# Mutations at the interface of a minibinder with Holliday junction resolvase

An arginine projects from a helix near the N-terminus of the target, Holliday junction resolvase, into the middle of the binding site. Other basic residues lie to one side of it, and a stretch of alanines, a proline and a loop lie to the other. The binder, a 66-residue miniprotein, meets this surface with its first helix, two strands and adjoining loops.

Target sequence: MKPSSAKAKARRLQNAVAALIRRRFGLAARDVRPASMGAHGADVQLSADAAARFPFAVECKNTERLNVWEALAQAEANADGLTPLLVFKRNRSKTYVTLEFEQFLELLEQKVSEK

Starting binder sequence: DSEELEEKADEIQFKFAELAKKYGYSEDEVQLVIEEKNGKLVIEFVEIEDEKLIKEILEEAEKIKQ

This is the structural model for those sequences.
């Protein structure tokens, strides 16, 4: 894969993920922004209001070869108090997420207790 | 073919990055969202009001979809 194509693939997923979060949570473009390629921090930048609604530090990977351990380490390094969330796909796949198991259980317990 | 659509979407995204830079925009100022719906690529413009940039990328996208 050409380097310019790899950057385009990465950016395309970042933009799509940010757009989907905005639609699902009724947030504005300024509230959920894809980070510039090469910028420090999480791949999706959140306003305070957005972080209250979607408290995740997103790491995006759009690649045919995913090293899940390296990707999760990047997500954790960029978390800054939010829950690390790896969002990933490859060509012809749906977009999937993964996060640390006990954090997932905490989210599930919170959702069930709010019933 | 869905893999061809993914490759075309990546090419459109690449072309947009080139055009946005040509028009003097940084990555943070303008965003292009490309999605597949019903076997077709759908393009959404985020915070873009530059009619010349919009027209040019739509023309390039049509060429790429061929």

All structures and changes in binding described here come from computation, not experiment. Each variant is built on and compared with the working design, the best so far, and its mutations are carried forward only where stated.

## 1. Glu6Ser and Glu47Gln

With Glu6Ser and Glu47Gln, predicted binding is much weaker. In the starting design, binder Glu6 on the first helix forms salt bridges with the target's central arginine, Arg12, and with Lys89, while loop residue Glu47 pairs with target Arg33. The variant cannot be placed reliably, plausibly because it loses charges that complement this basic surface.

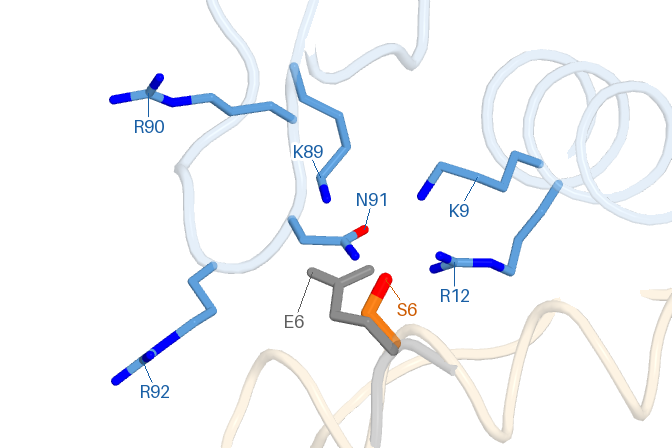
Glu6Ser overlaid on the earlier pose, with the old side chain gray, the new one orange and target residues, including Arg12 and Lys89, blue. Only one of the repeated predictions is pictured each time, with dashes for its possible hydrogen bonds; the text counts only contacts that most of the models share.

## 2. Glu3Arg and Glu35Leu

Glu3Arg with Glu35Leu is predicted to be strongly deleterious. Binder Glu3 pairs with target Arg92, and Glu35 on the first strand with target Arg23. Arginine may repel the former and leucine cannot pair with the latter, though the variant's binding geometry is uncertain.

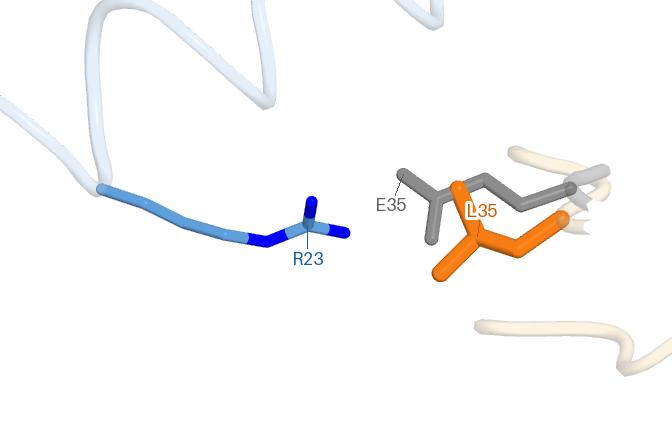
Glu35Leu overlaid on the earlier pose beside target Arg23.

## 3. Glu27Asp, Gln31Leu and Leu32Gln

Glu27Asp, Gln31Leu and Leu32Gln leave predicted affinity about unchanged. In the binder's loop, Asp27 gains a hydrogen bond to target Ser36 as Asp28 loses its own. Leu31 rests on target Pro34 as glutamine did, and position 32 still bonds to target Asn15 through its backbone, which may explain the tolerance.

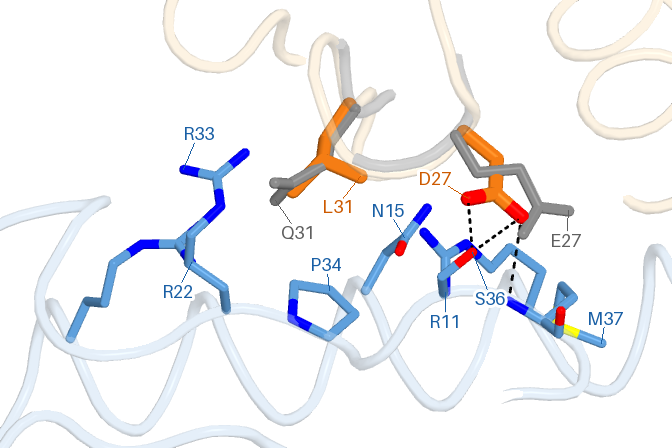
Glu27Asp and Gln31Leu near target Arg11, Pro34, Ser36 and Met37.

## 4. Glu27Asn and Val33Leu

After Glu27Asn and Val33Leu, predicted affinity falls sharply, and no dependable complex emerges. Binder Glu27 lies by target Arg11 and Met37, and Val33 against target Asn15 and Ala19. Either the lost charge or crowding by the longer leucine could be responsible.

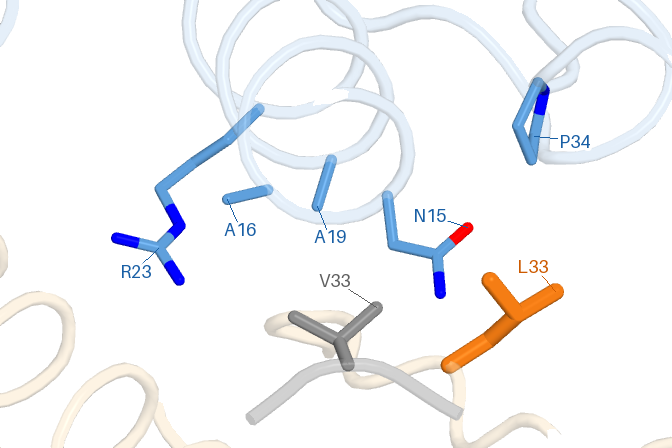
Val33Leu near target Asn15, Ala16 and Ala19.

## 5. Gln13Ala and Asp28Met

The Gln13Ala, Asp28Met variant is far inferior by the score. Binder Gln13 lies along target Ala8, Arg11 and Arg12, while Asp28 hydrogen-bonds to target Ser36. The new placement is unresolved, but alanine probably leaves a gap, and methionine is a poor hydrogen-bond partner.

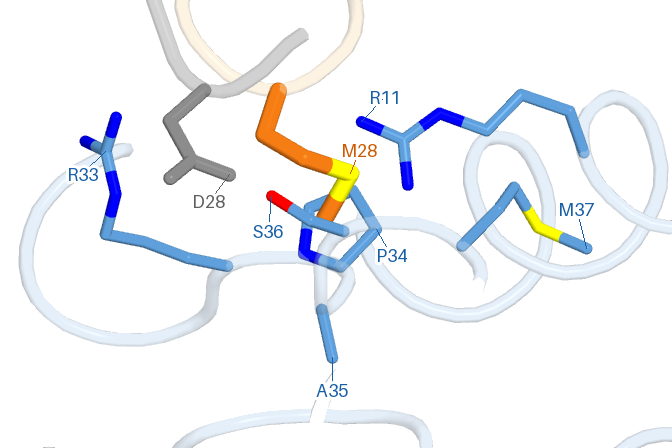
Asp28Met overlaid on the earlier pose near target Arg33 and Ser36.

## 6. Glu27Asp and Asp28Asn

With Glu27Asp and Asp28Asn, predicted binding is stronger. The shorter Asp27 forms a salt bridge with target Arg11 and a hydrogen bond with Ser36. Asn28, whose amide can donate a hydrogen bond, engages the backbone of target Pro34 in place of the earlier bonds to Arg33 and Ser36. Asp27 brought no net gain in variant 3, so the two loop residues may cooperate. Both mutations enter the working design.

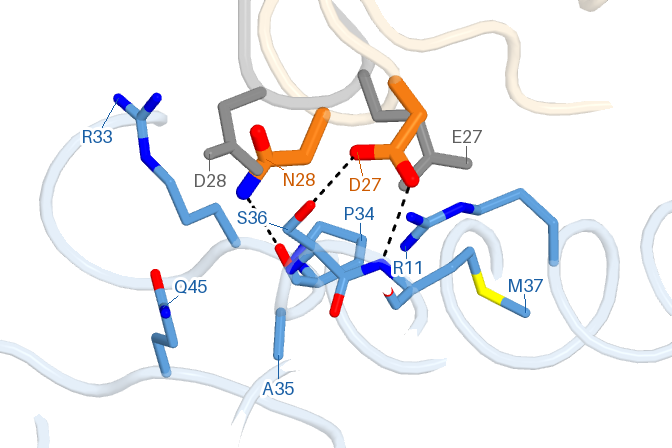
Glu27Asp and Asp28Asn near target Arg11, Pro34 and Ser36.

## 7. Gln13Trp and Val46Phe

Gln13Trp and Val46Phe make predicted binding much weaker. Binder Gln13 fits against the target helix, whereas Val46 on the second strand only grazes target Arg22 and Ala29. The aromatic rings may be hard to accommodate in this design, but there is no trustworthy pose to confirm it.

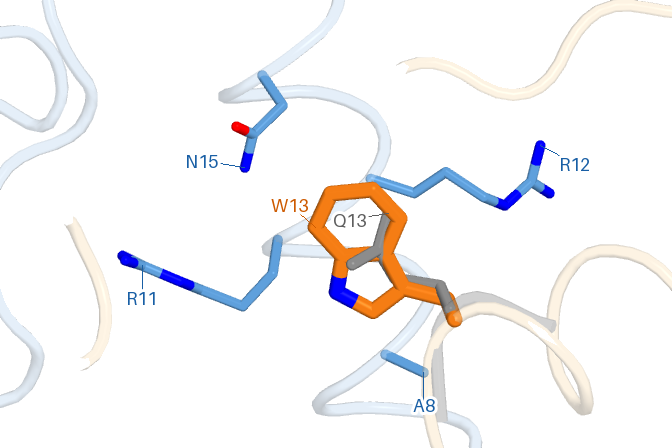
Gln13Trp near target Ala8, Arg11, Arg12 and Asn15.

## 8. Glu3Tyr and Asn28Glu

Together, Glu3Tyr and Asn28Glu are predicted to be highly deleterious, leaving the binder's position in doubt. Tyrosine removes an acid beside target Asn91 and Arg92, and glutamate cannot donate asparagine's hydrogen bond to the target's Pro34 backbone. Either loss may matter.

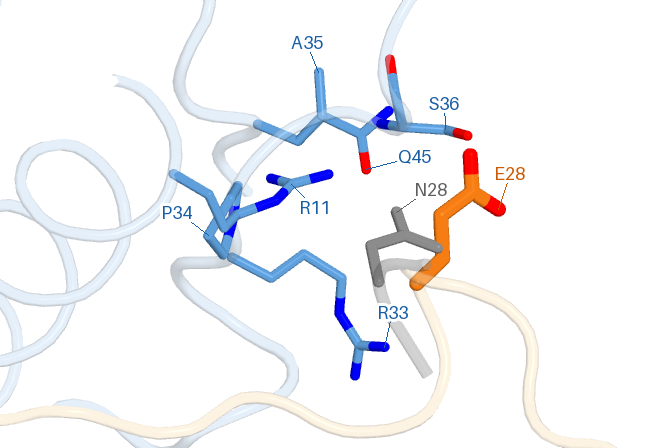
Asn28Glu overlaid on the earlier pose near target Pro34, Ala35 and Ser36.

## 9. Ala9Gln and Asp10Glu

Ala9Gln and Asp10Glu bring a steep fall in predicted affinity. Binder Ala9 sits against target Arg12, and Asp10 pairs with both Lys9 and Arg12. The variant keeps its charge yet finds no convincing fit, suggesting that side-chain length matters here.

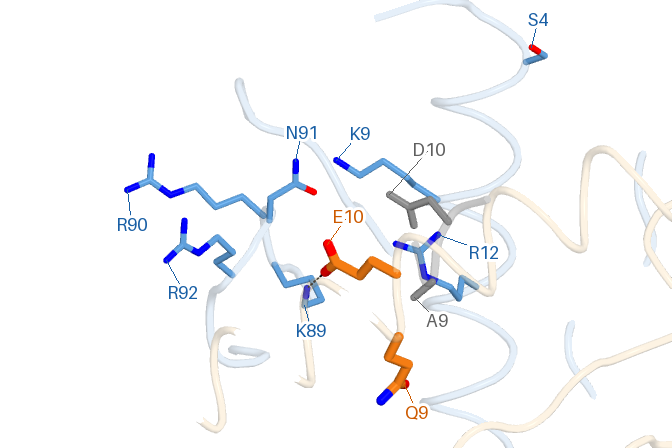
Ala9Gln and Asp10Glu near target Lys9, Arg12 and Lys89.

## 10. Gln13Trp, Phe14Glu and Val46Phe

The combination of Gln13Trp, Phe14Glu and Val46Phe is markedly inferior by the score. Binder Phe14 touches target Pro3 in the working design. Making it acidic does not rescue the mutations of variant 7, and the complex remains poorly defined.

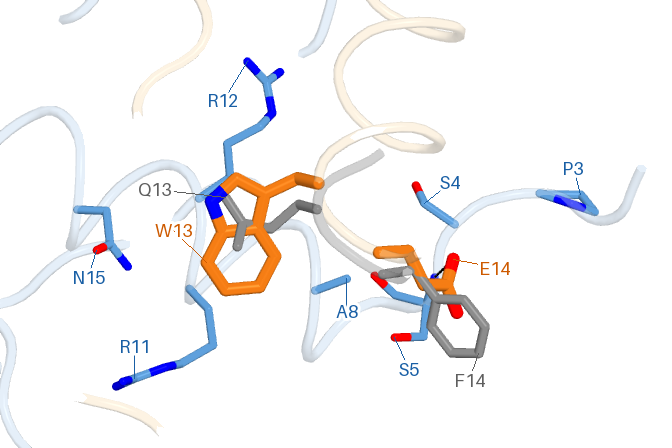
Gln13Trp and Phe14Glu near target Pro3, Ser4, Ala8 and Arg12.

## 11. Glu6His and Leu32Asn

With Glu6His and Leu32Asn, predicted binding is far weaker and the pose unreliable. Position 32 contacts the target through its backbone and tolerated glutamine in variant 3. Loss of the Glu6 salt bridges to target Arg12 and Lys89 therefore seems the likelier cause, although it is not isolated.

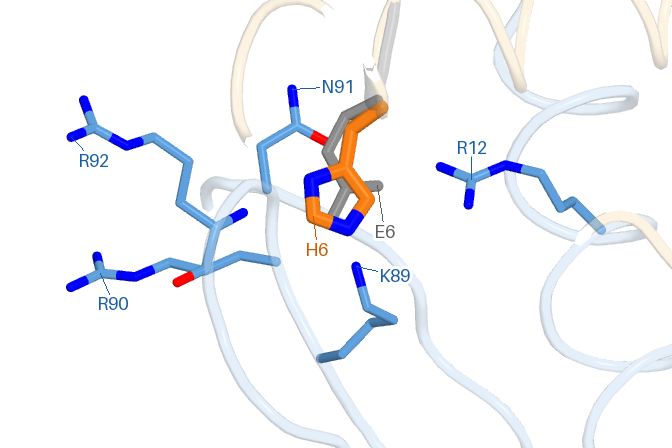
Glu6His overlaid on the earlier pose near target Arg12 and Lys89.

## 12. Asn28Leu and Glu44Thr

Asn28Leu plus Glu44Thr is predicted to be severely deleterious. Leucine cannot make the side-chain hydrogen bond to target Pro34, and threonine cannot replace the second strand's salt bridge to target Arg23. Both could contribute to the absence of a clear binding mode.

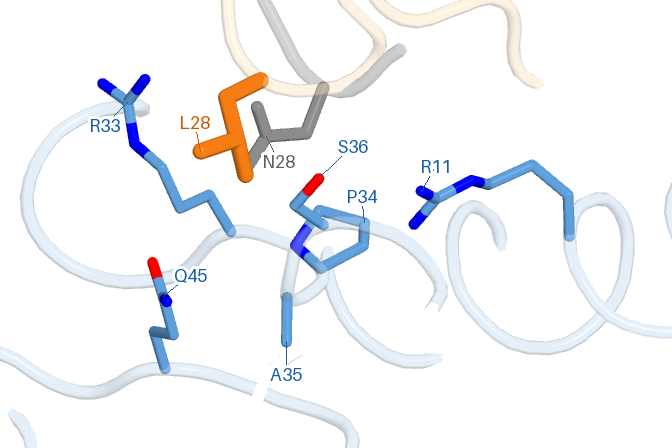
Asn28Leu overlaid on the earlier pose near target Pro34 and Ser36.

## 13. Gln13Trp, Gln31Met and Glu49Lys

After Gln13Trp, Gln31Met and Glu49Lys, predicted affinity rises. Trp13 keeps glutamine's contacts and also reaches target Asn15, to which it hydrogen-bonds. Flexible, nonpolar Met31 extends from target Pro34 across Asn15, Ala18 and Ala19. Lys49 makes no persistent contact, and binder Asp27 loses its salt bridge. Since tryptophan fared badly in variants 7 and 10, the broader methionine packing may be what lets it settle. All three mutations are carried forward.

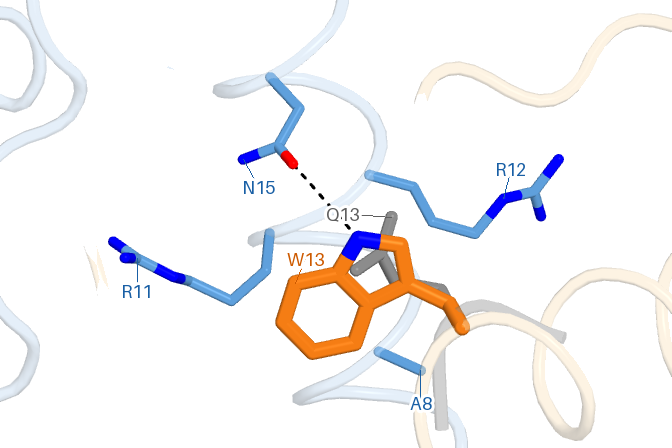
Gln13Trp beside target Ala8, Arg11, Arg12 and Asn15.

## 14. Glu11Met, Met31Glu and Glu36Asp

Glu11Met, Met31Glu and Glu36Asp give much weaker predicted binding. Binder positions 11 and 36 have no lasting target contact before or after. Glu31 gains a salt bridge to target Arg22 but leaves Asn15, Ala18 and Ala19, and binder Trp13 loses its hydrogen bond. Covering this patch appears to be worth more than another charge pair.

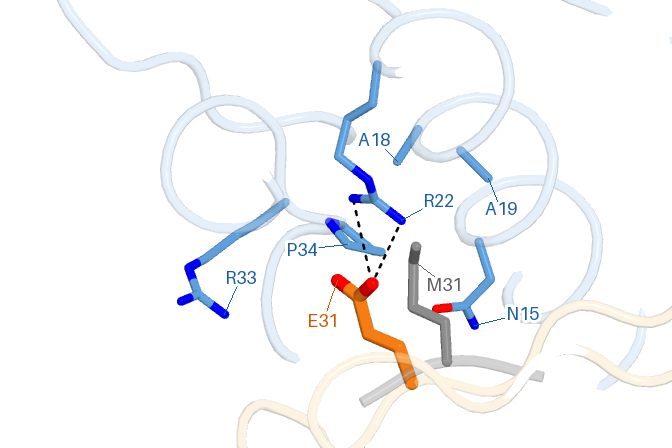
Met31Glu near target Ala18, Ala19, Arg22 and Pro34.

## 15. Glu11Phe and Ile34Gly

The Glu11Phe, Ile34Gly variant is greatly inferior by the score and lacks a credible pose. Contacts explain little, as binder Glu11 has no steady partner and Ile34 only brushes target Arg12. Glycine may destabilize the first strand.

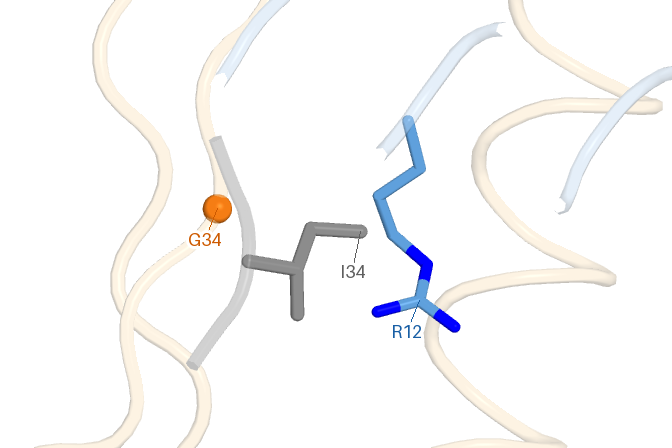
Ile34Gly near target Arg12.

## 16. Phe14Glu and Val46Phe

Phe14Glu and Val46Phe are predicted to be beneficial, and both join the working design. Glu14 retains contact with target Ser4 and adds Ala8. Where valine scarcely reached target Arg22, Phe46 lies on Ala19, and binder Met31 now touches Arg22. This variant differs from variant 10 only by Met31 and Lys49, suggesting that methionine helps the aromatic residues fit.

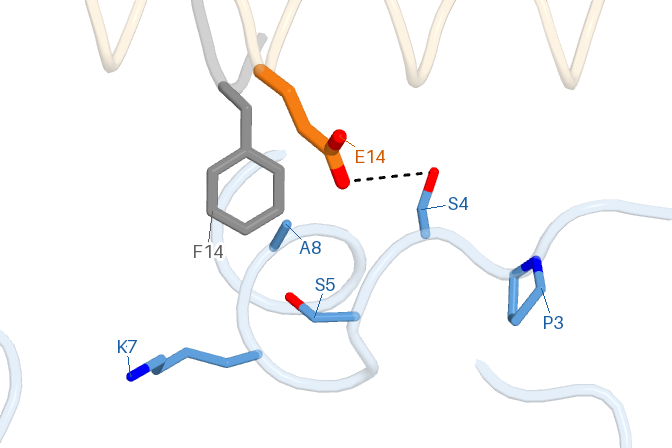
Phe14Glu near target Ser4, Lys7 and Ala8.

## 17. Glu3Leu and Leu32His

With Glu3Leu and Leu32His, predicted affinity falls a long way. Leucine cannot reproduce the hydrogen bond from binder Glu3 to target Asn91 or its salt bridge to Arg92, and histidine may disturb the strand that bonds to target Asn15. The modelled complex is too uncertain to distinguish these causes.

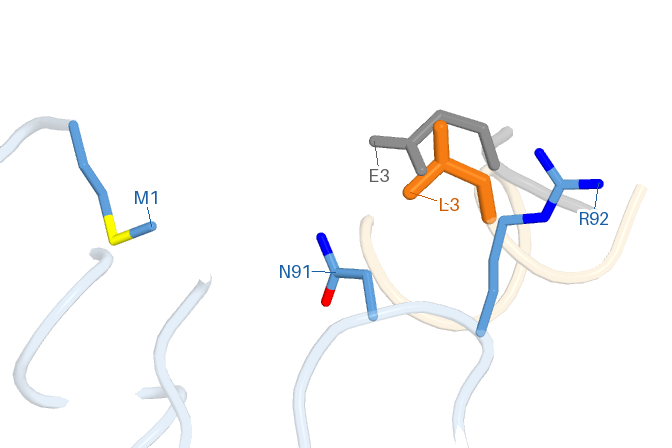
Glu3Leu near target Met1, Asn91 and Arg92.

## 18. Ala9Trp and Met31Asn

Ala9Trp and Met31Asn leave predicted binding far weaker, with no settled orientation. Tryptophan may crowd target Arg12, which binder Ala9 just reaches. Short, polar asparagine is unlikely to cover the target surface around Ala18, Ala19 and Pro34 as methionine does.

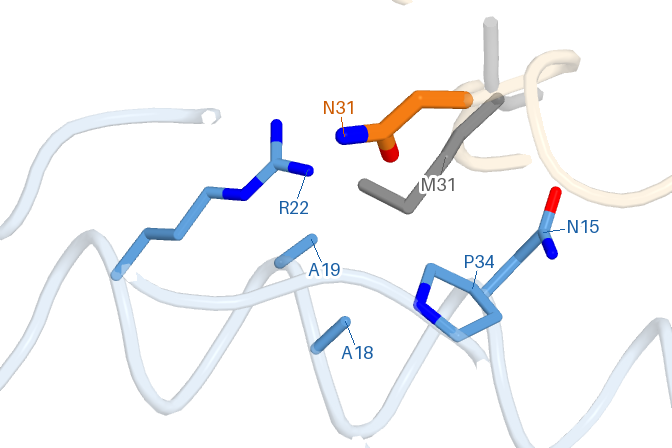
Met31Asn overlaid on the earlier pose near target Ala18, Ala19 and Pro34.

## What the predictions favor

The best design is variant 16, whose predicted binding is far stronger than that of the starting design. It carries Gln13Trp, Phe14Glu, Glu27Asp, Asp28Asn, Gln31Met, Val46Phe and Glu49Lys.

Final binder sequence: DSEELEEKADEIWEKFAELAKKYGYSDNEVMLVIEEKNGKLVIEFFEIKDEKLIKEILEEAEKIKQ

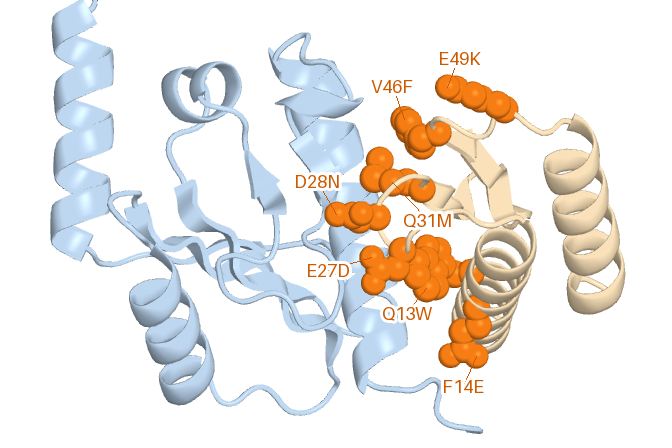
The final complex, with the target pale blue, the binder pale orange and side chains that differ from the start as orange spheres.

The predictions favor an acidic helix face, with binder Glu3, Glu6 and Asp10 meeting the target's basic cluster of Lys9, Arg12, Lys89 and Arg92. In the binder's loop they favor short polar residues: Asp27 for target Arg11 and Ser36, and Asn28 for the backbone of target Pro34.

Along the target helix, they favor broad packing. Binder Trp13 covers target Arg11, Arg12 and Asn15, while binder Met31, Val33 and Phe46 cover the alanine-rich patch and the Leu32 backbone bonds to target Asn15. The aromatic residues are favored only in designs that also carry Met31 and Lys49.

The predictions disfavor removing the acids at binder positions 3 and 6, enlarging residues at 9, 10 or 33, placing glutamate or a hydrophobic residue at 28, making 31 polar, or putting glycine at 34. Because every variant combines mutations, these preferences at single positions remain inferences.